# Editing a nanobody against a DUF488 domain-containing protein

The target is a bacterial DUF488 domain-containing protein.

Target sequence: MNLYTIGFTKKTAEDFFEALKKNGVKKIIDIRLNNKSQLAGFTKIPDFEYFLKLIGVEYEYYPEFAPDKKLLEDYRKKIINWNEYEKRYIELLNEREILNKVKNINFADCCLLCSEAEPDKCHRRLLAEYIAKKLERVNIIHIK

Starting nanobody, numbered sequentially along the chain: EVQLVESGGGLVQAGGSLRLSCVASGITLRKHMMAWYRQPPGNERDWVATIVMEFTRYADSVKGRFTVSRDNAKNTLYLQMNSLEPEDTATYYCWDGDNEIWGQGTLVTVSS

Backbone model:
């Protein structure tokens, strides 16, 4: 099955929505800590979910897949580097016992959403890899 | 530099019509999520309408009376306002949702 990821930074609204359509994305799985932030731009609820529905894309919000506030702040303030962020994020997923949720979600043609332009240093990549390790036959596609 | 310049505001009698314009520079307006907001005197800024691609969304208070549109060749966003009411009196702002940038606003006054 195909599991997509996407970030909205450095994409225009048109490019973002067209990318979802071109890849056949059926559902956005929003893994941001906050989906109502004024910094979210065109991905701010309720407009975002409304326009997704018009292009046939479902929306679900999973804040339990987001890093916690302290982890984000520590990384942004450069108190920790990426390697330590990655370790703490995976530990957080394990502490939250999200495996049962992961096994009960149909990720086929779903797209994990966060803000970062690139997946390299984003929890969306870490979560996608976590899912692929726990489920069989997952093909990860990072939409650029 | 991204700039949004609104125009077309003025004094109009209740039941009348106005068309507001927002000329964009530094962006290709067609590619962005664009919106109109309004700020009544002494009040907070309220959402009016949003346009992205071919899709639009309106606040309940303006549905059926206002139409948001754009002219891509002129890089201009429009708000056609019909059946204006005194409560539509406000400064109207153009907003670029991609960059979160505001225009300076254009005043619309609707007299009874």
């Amino acid at each position: 099955m195909n599991l997509y990821t996407i970030g909205f930074t450095k994409k225009t609204a048109e490019d973002f929505f067209e990318a979802l359509k071109k890849n056949g994305v059926k559902k956005i799985i929003d893994i941001r800590l906050n989906n109502k932030s004024q910094l979210a731009g065109f991905t701010k609820i309720p407009d975002f979910e409304y326009f997704l529905k018009l292009i046939g894309v479902e929306y679900e919000y999973y804040p339990e897949f987001a890093p916690d506030k302290k982890l984000l702040e520590d990384y942004r303030k450069k108190i920790i580097n990426w390697n330590e962020y990655e370790k703490r994020y995976i530990e957080l997923l394990n502490e939250r016992e999200i495996l049962n949720k992961v096994k009960n979600i149909n990720f086929a043609d779903c797209c994990l959403l966060c803000s970062e332009a690139e997946p390299d240093k984003c929890h969306r990549r870490l979560l996608a890899e976590y899912i692929a390790k726990k489920l069989e036959r997952v093909n990860i596609i990072h939409i650029k | 530099e991204v700039q949004l310049v609104e125009s077309g505001g003025g004094l109009v009698q209740a039941g009348g019509s106005l068309r507001l314009s927002c000329v964009a520079s530094g962006i290709t307006l067609r590619k962005h999520m664009m919106a109109w907001y309004r700020q009544p005197p002494g009040n907070e800024r309220d959402w009016v309408a949003t346009i992205v691609m071919e899709f639009t969304r309106y606040a309940d208070s303006v549905k059926g009376r206002f139409t948001v549109s754009r002219d891509n060749a002129k890089n201009t966003l429009y708000l056609q306002m019909n059946s204006l009411e005194p409560e539509d009196t406000a400064t109207y702002y153009c907003w670029d949702g991609d960059n979160e940038i505001w225009g300076q606003g254009t005043l619309v006054t609707v007299s009874s």

All structures and binding effects described here come from computation, and none from measurement.

## 1. What does V52W do to predicted binding?

Computed binding goes down sharply, and the starting design stays. Val52, in the nanobody's CDR2 loop, rests against the target's helical residues Phe17 and Phe51. With tryptophan there, no reliable bound arrangement emerges. A likely reason is that the space beside these two rings suits a compact side chain and cannot hold a large indole.

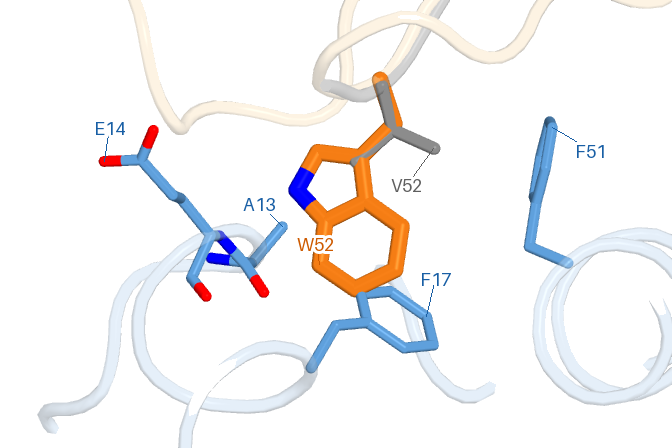
V52W overlaid on the earlier design's pose, with the old side chain in gray, the new one in orange and target residues Ala13, Glu14, Phe17 and Phe51 in blue. Throughout, dashed lines are the polar contacts of just the one model drawn; the text follows the consensus of the predictions, so the two can differ.

## 2. How does F55Y compare with the starting design?

The mutant scores above it in predicted binding and becomes the best design so far. Phe55 in CDR2 lies against the target's Phe51, Leu54 and Ile55, and tyrosine keeps the same partners. Its ring still suits this hydrophobic helix surface. The added hydroxyl forms no identified hydrogen bond, so the contacts leave the gain unexplained.

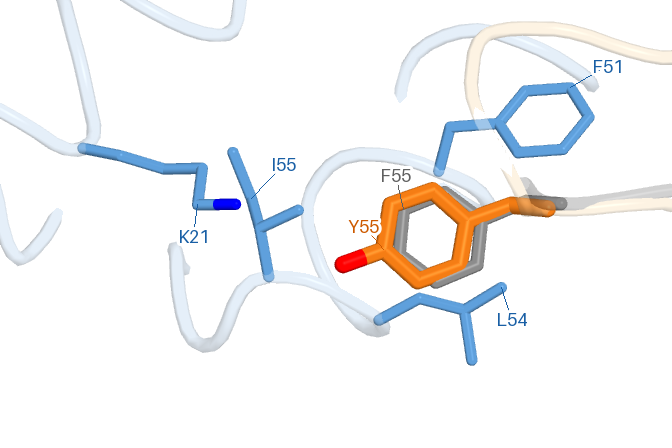
F55Y with target residues Lys21, Phe51, Leu54 and Ile55.

## 3. What happens with V52N?

Computed binding goes far down, so the edit is dropped. Valine's contacts with the target's Phe17 and Phe51 give way to an uncertain placement of the nanobody. Asparagine is close to valine in size, but its amide needs hydrogen-bond partners that these rings serve poorly. Together with V52W, this suggests that the position needs to be both compact and nonpolar.

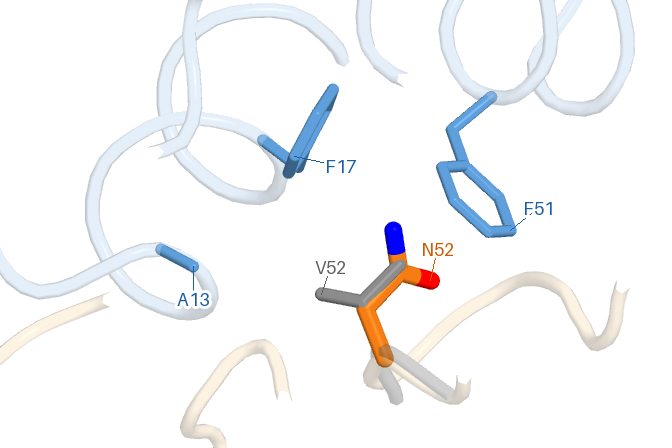
V52N overlaid on the earlier design's pose, near target residues Ala13, Phe17 and Phe51.

## 4. How does E100G fare?

Computed binding holds about level, and the F55Y design remains the best so far. In that design, Glu100 in CDR3 touches the target's Gln38 and forms a salt bridge with its Lys44. Glycine makes no consistent contact with the target. The glutamate therefore seems to contribute little overall, a reminder that a salt bridge in a model need not be important.

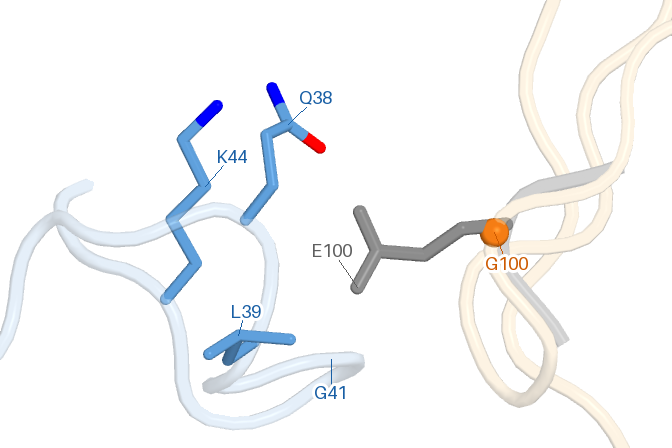
E100G with target residues Gln38, Leu39, Gly41 and Lys44.

## 5. What is the effect of R57L?

This mutant scores far below the best design so far in predicted binding and is set aside. Arg57 in CDR2 lies along the target's Pro46, Tyr50 and Phe51 and forms a salt bridge with its Asp47. The leucine mutant has no dependable docking position. Leucine offers hydrophobic surface but lacks arginine's reach and charge, either of which may matter here.

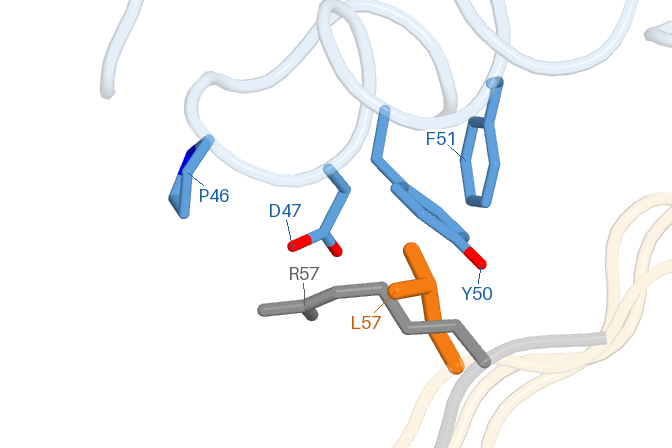
R57L with target residues Pro46, Asp47, Tyr50 and Phe51.

## 6. Where does M53N leave predicted binding?

It goes down steeply, and methionine stays. Met53 in CDR2 sits against Glu14, Phe17 and Glu18 on a target helix, whereas the mutant cannot be placed with confidence. A shorter, polar side chain probably fails to cover the target's Phe17 and the carbon portions of the neighboring glutamates.

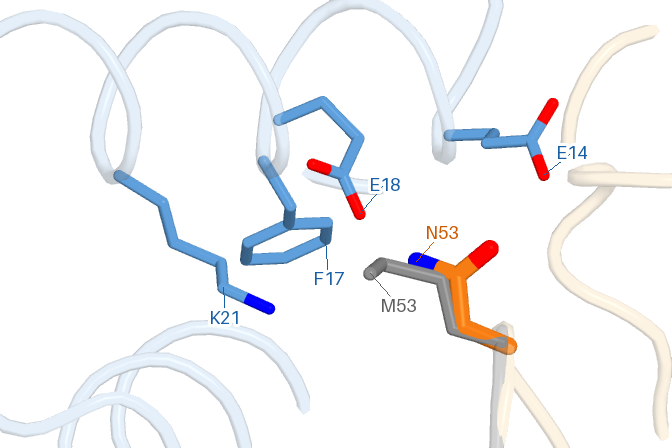
M53N overlaid on the earlier design's pose, near target residues Glu14, Phe17, Glu18 and Lys21.

## 7. What does R30K do?

Computed binding is essentially unchanged, so the edit is not carried forward. Arg30 in CDR1 forms a salt bridge with the target's Glu14, and lysine forms one too. Either long, positive side chain appears to serve. Since both are charged, this mutant does not show how much the bridge itself is worth.

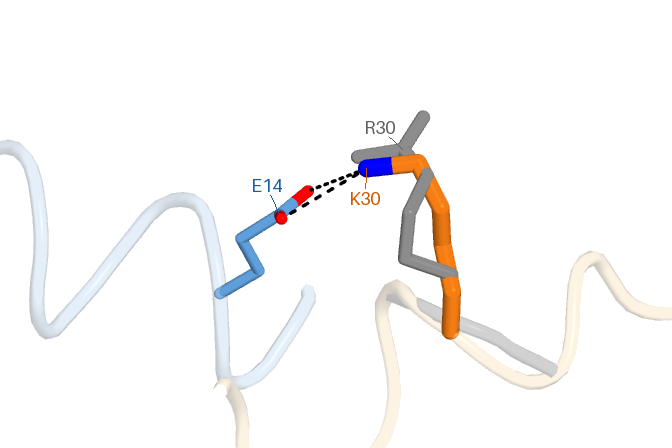
R30K with target residue Glu14.

## 8. How does R57A compare with the best design so far?

It scores far below in predicted binding, and arginine is retained. Alanine's methyl group cannot reproduce the salt bridge to the target's Asp47 or the broad contact with its Pro46, Tyr50 and Phe51, and no trustworthy complex results. Charge and bulk disappear together, so their contributions cannot be separated.

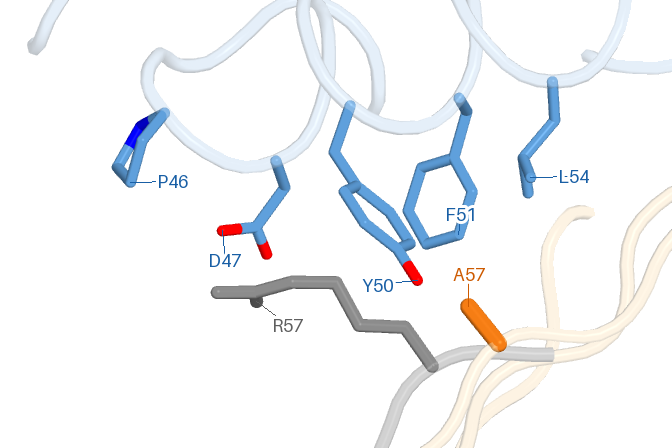
R57A with target residues Pro46, Asp47, Tyr50, Phe51 and Leu54.

## 9. What happens with R57Y?

Computed binding goes down by a wide margin, and the mutant is discarded with its position on the target unresolved. Tyrosine could in principle lie against the target's Tyr50 and Phe51, as Arg57 does, but it cannot form a salt bridge with the target's Asp47. Small, aliphatic and aromatic replacements all fare poorly, which points to arginine's charge or its long, flexible shape.

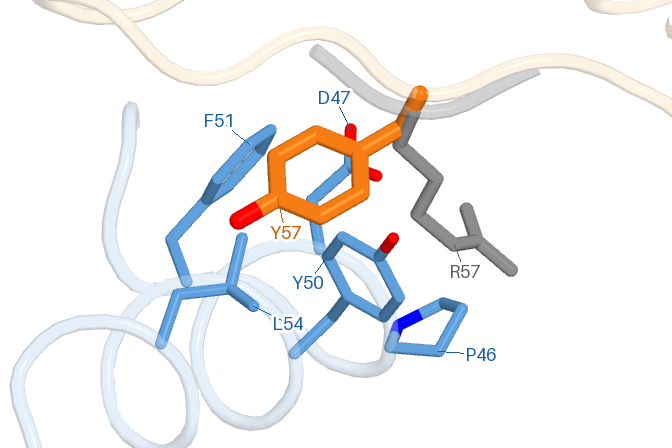
R57Y overlaid on the earlier design's pose, near target residues Pro46, Asp47, Tyr50, Phe51 and Leu54.

## 10. How does Y55T fare?

The mutant scores far below the best design so far in predicted binding, so tyrosine stays. Tyr55 spans the target's Phe51, Leu54 and Ile55, while threonine yields no convincing bound structure. It keeps a hydroxyl but is probably too short to cover this patch. The broad ring shared by phenylalanine and tyrosine seems to be the important feature.

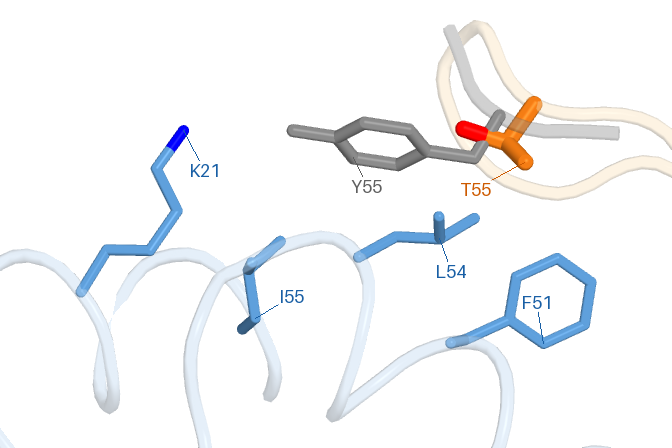
Y55T with target residues Lys21, Phe51, Leu54 and Ile55.

## 11. What is the effect of M53F?

Computed binding goes down heavily, and the edit is dropped. Met53 fits along the target's Glu14, Phe17 and Glu18, but with phenylalanine the docking becomes uncertain. Hydrophobicity alone is apparently not enough. A wide, rigid ring may be unable to follow the helix surface as methionine's slender chain does.

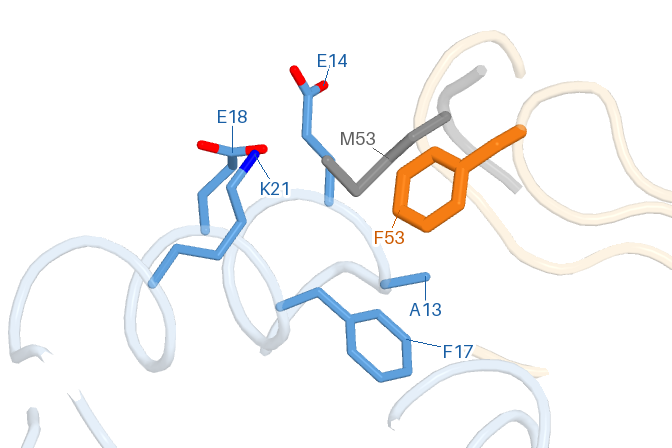
M53F with target residues Ala13, Glu14, Phe17, Glu18 and Lys21.

## 12. What does M53K do?

Predicted binding again goes far down, leaving the best design so far unchanged. Lysine might seem a match for the target's Glu14 and Glu18, yet the mutant finds no reliable placement. Met53 also covers the target's Phe17, where burying a charge could be costly. The asparagine, phenylalanine and lysine results together suggest a need for a long, flexible, nonpolar side chain.

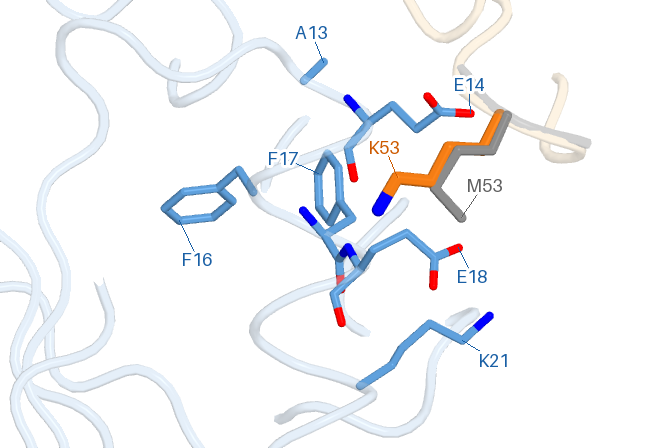
M53K overlaid on the earlier design's pose, near target residues Ala13, Glu14, Phe16, Phe17, Glu18 and Lys21.

## 13. How does G97K compare with the best design so far?

It scores above in predicted binding and takes over as the best design so far, carrying F55Y with it. Gly97 in CDR3 only grazes the target's loop residues Gly41 and Phe42. Lysine reaches the target's Asp47 and forms a salt bridge, joining the nanobody's Arg57 at that acid. This added pairing plausibly explains the gain.

Meanwhile, the nanobody's Glu100 loses its salt bridge with the target's Lys44. E100G has already suggested that this bridge is expendable.

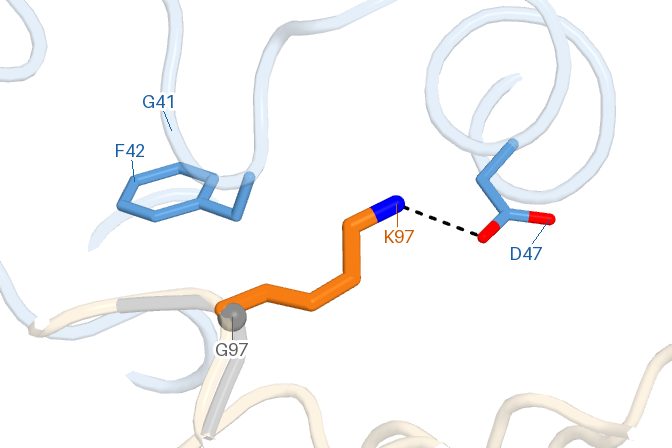
G97K with target residues Gly41, Phe42 and Asp47.

## 14. What happens with M33P?

Computed binding goes down drastically, so methionine is kept. Met33 in CDR1 contacts a cluster of target phenylalanines, Phe17, Phe42 and Phe51, and the proline mutant has no well-defined bound position. Proline is too short to fill the same space. It also constrains the backbone and removes an amide hydrogen, so lost packing, a distorted loop or both could be responsible.

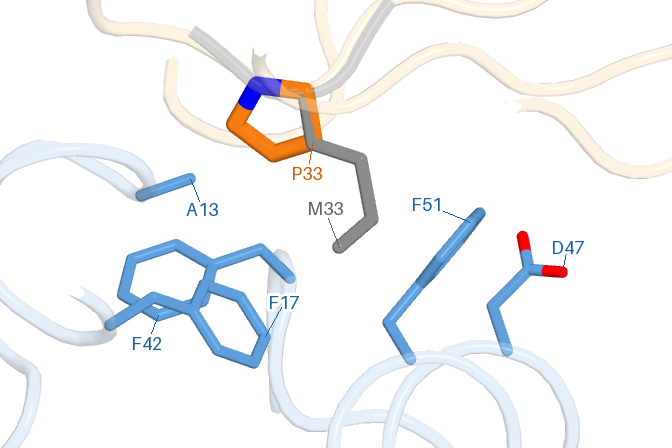
M33P overlaid on the earlier design's pose, near target residues Ala13, Phe17, Phe42, Asp47 and Phe51.

## 15. Where does E100R leave predicted binding?

It goes up, and the edit joins F55Y and G97K in the best design so far. Before the edit, Glu100 makes a hydrogen bond to the backbone of the target's Gly41. Arginine instead lies against the target's Leu39 and Gly41, with no new salt bridge. Its longer chain may cover this surface better. That would fit E100G, where simply removing the glutamate changes little, although that edit is made before Lys97 is present in the nanobody.

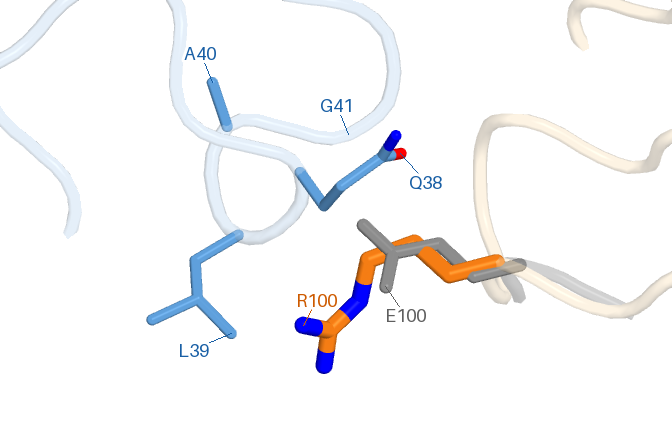
E100R with target residues Gln38, Leu39, Ala40 and Gly41.

## 16. What is the effect of R57I?

The mutant scores far below the best design so far in predicted binding and is not kept. Isoleucine still touches the target's Tyr50 and Phe51, but arginine's contact with Pro46 and its salt bridge with Asp47 are gone. In CDR3, Lys97 also stops packing against the target's Phe42, and Arg100 against its Gly41. Hydrophobic contact alone seems insufficient at position 57, and the arginine may help seat the wider interface.

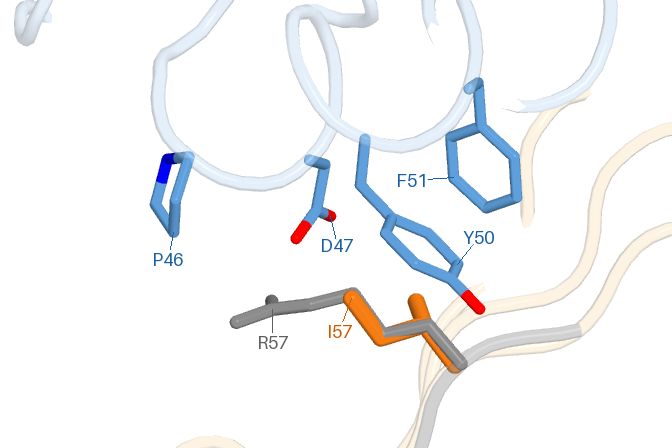
R57I with target residues Pro46, Asp47, Tyr50 and Phe51.

## 17. How does T56I fare?

Computed binding stays about the same, and threonine remains. Thr56 in CDR2 only brushes the target's Tyr50 and Phi51, and isoleucine does no more. Although it lies between the nanobody's sensitive Tyr55 and Arg57, this side chain probably has too little contact for added hydrophobicity to matter.

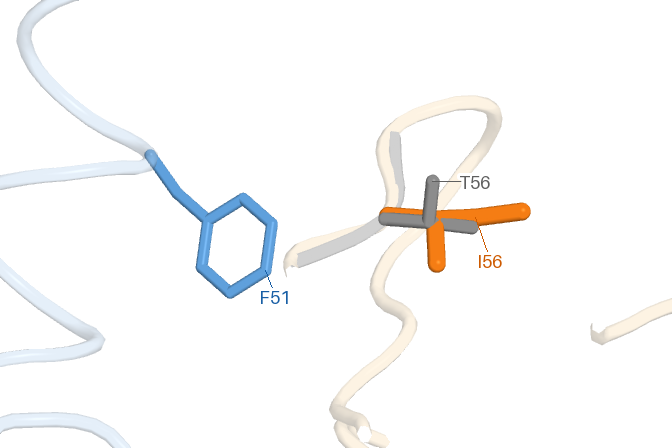
T56I with target residue Phe51.

## What the predictions favor for this target

The best design overall carries F55Y, G97K and E100R. It scores far above the start in predicted binding, and its interface is modelled with confidence.

Final nanobody: EVQLVESGGGLVQAGGSLRLSCVASGITLRKHMMAWYRQPPGNERDWVATIVMEYTRYADSVKGRFTVSRDNAKNTLYLQMNSLEPEDTATYYCWDKDNRIWGQGTLVTVSS

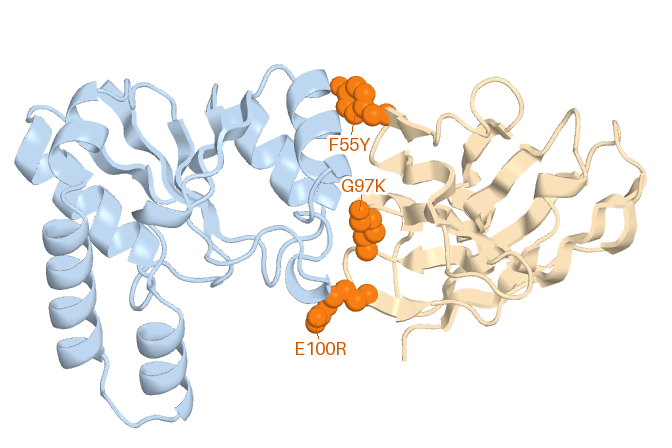
The whole final complex, with the target in pale blue, the nanobody in pale orange and the side chains that differ from the start as orange spheres.

The predictions favor close-fitting hydrophobic side chains over the target's Phe17, Phe42 and Phe51. The nanobody supplies flexible methionines at 33 and 53 and a compact valine at 52. Position 55 needs a ring across the target's Phe51, Leu54 and Ile55, with tyrosine preferred to phenylalanine.

Beside this patch, the target's Asp47 favors long, positive partners. The nanobody's Arg57 combines that salt bridge with packing, and its Lys97 adds another bridge while also contacting the target's Phe42 through side-chain packing and a backbone hydrogen bond. Arginine is also favored at 100, against the target's Leu39 and Gly41. At 30, either arginine or lysine pairs with the target's Glu14, and 56 accepts threonine or isoleucine.

The nanobody's Lys31, His32 and Asp98 meet the target around Thr12 to Glu14, and its Thr50 hydrogen-bonds to the target's Asp47. These positions are unedited, so their preferences remain unknown.

In the nanobody, the predictions argue against proline at 33, bulk or polarity at 52, a polar, charged or aromatic replacement at 53, loss of the ring at 55, and an uncharged substitute for Arg57.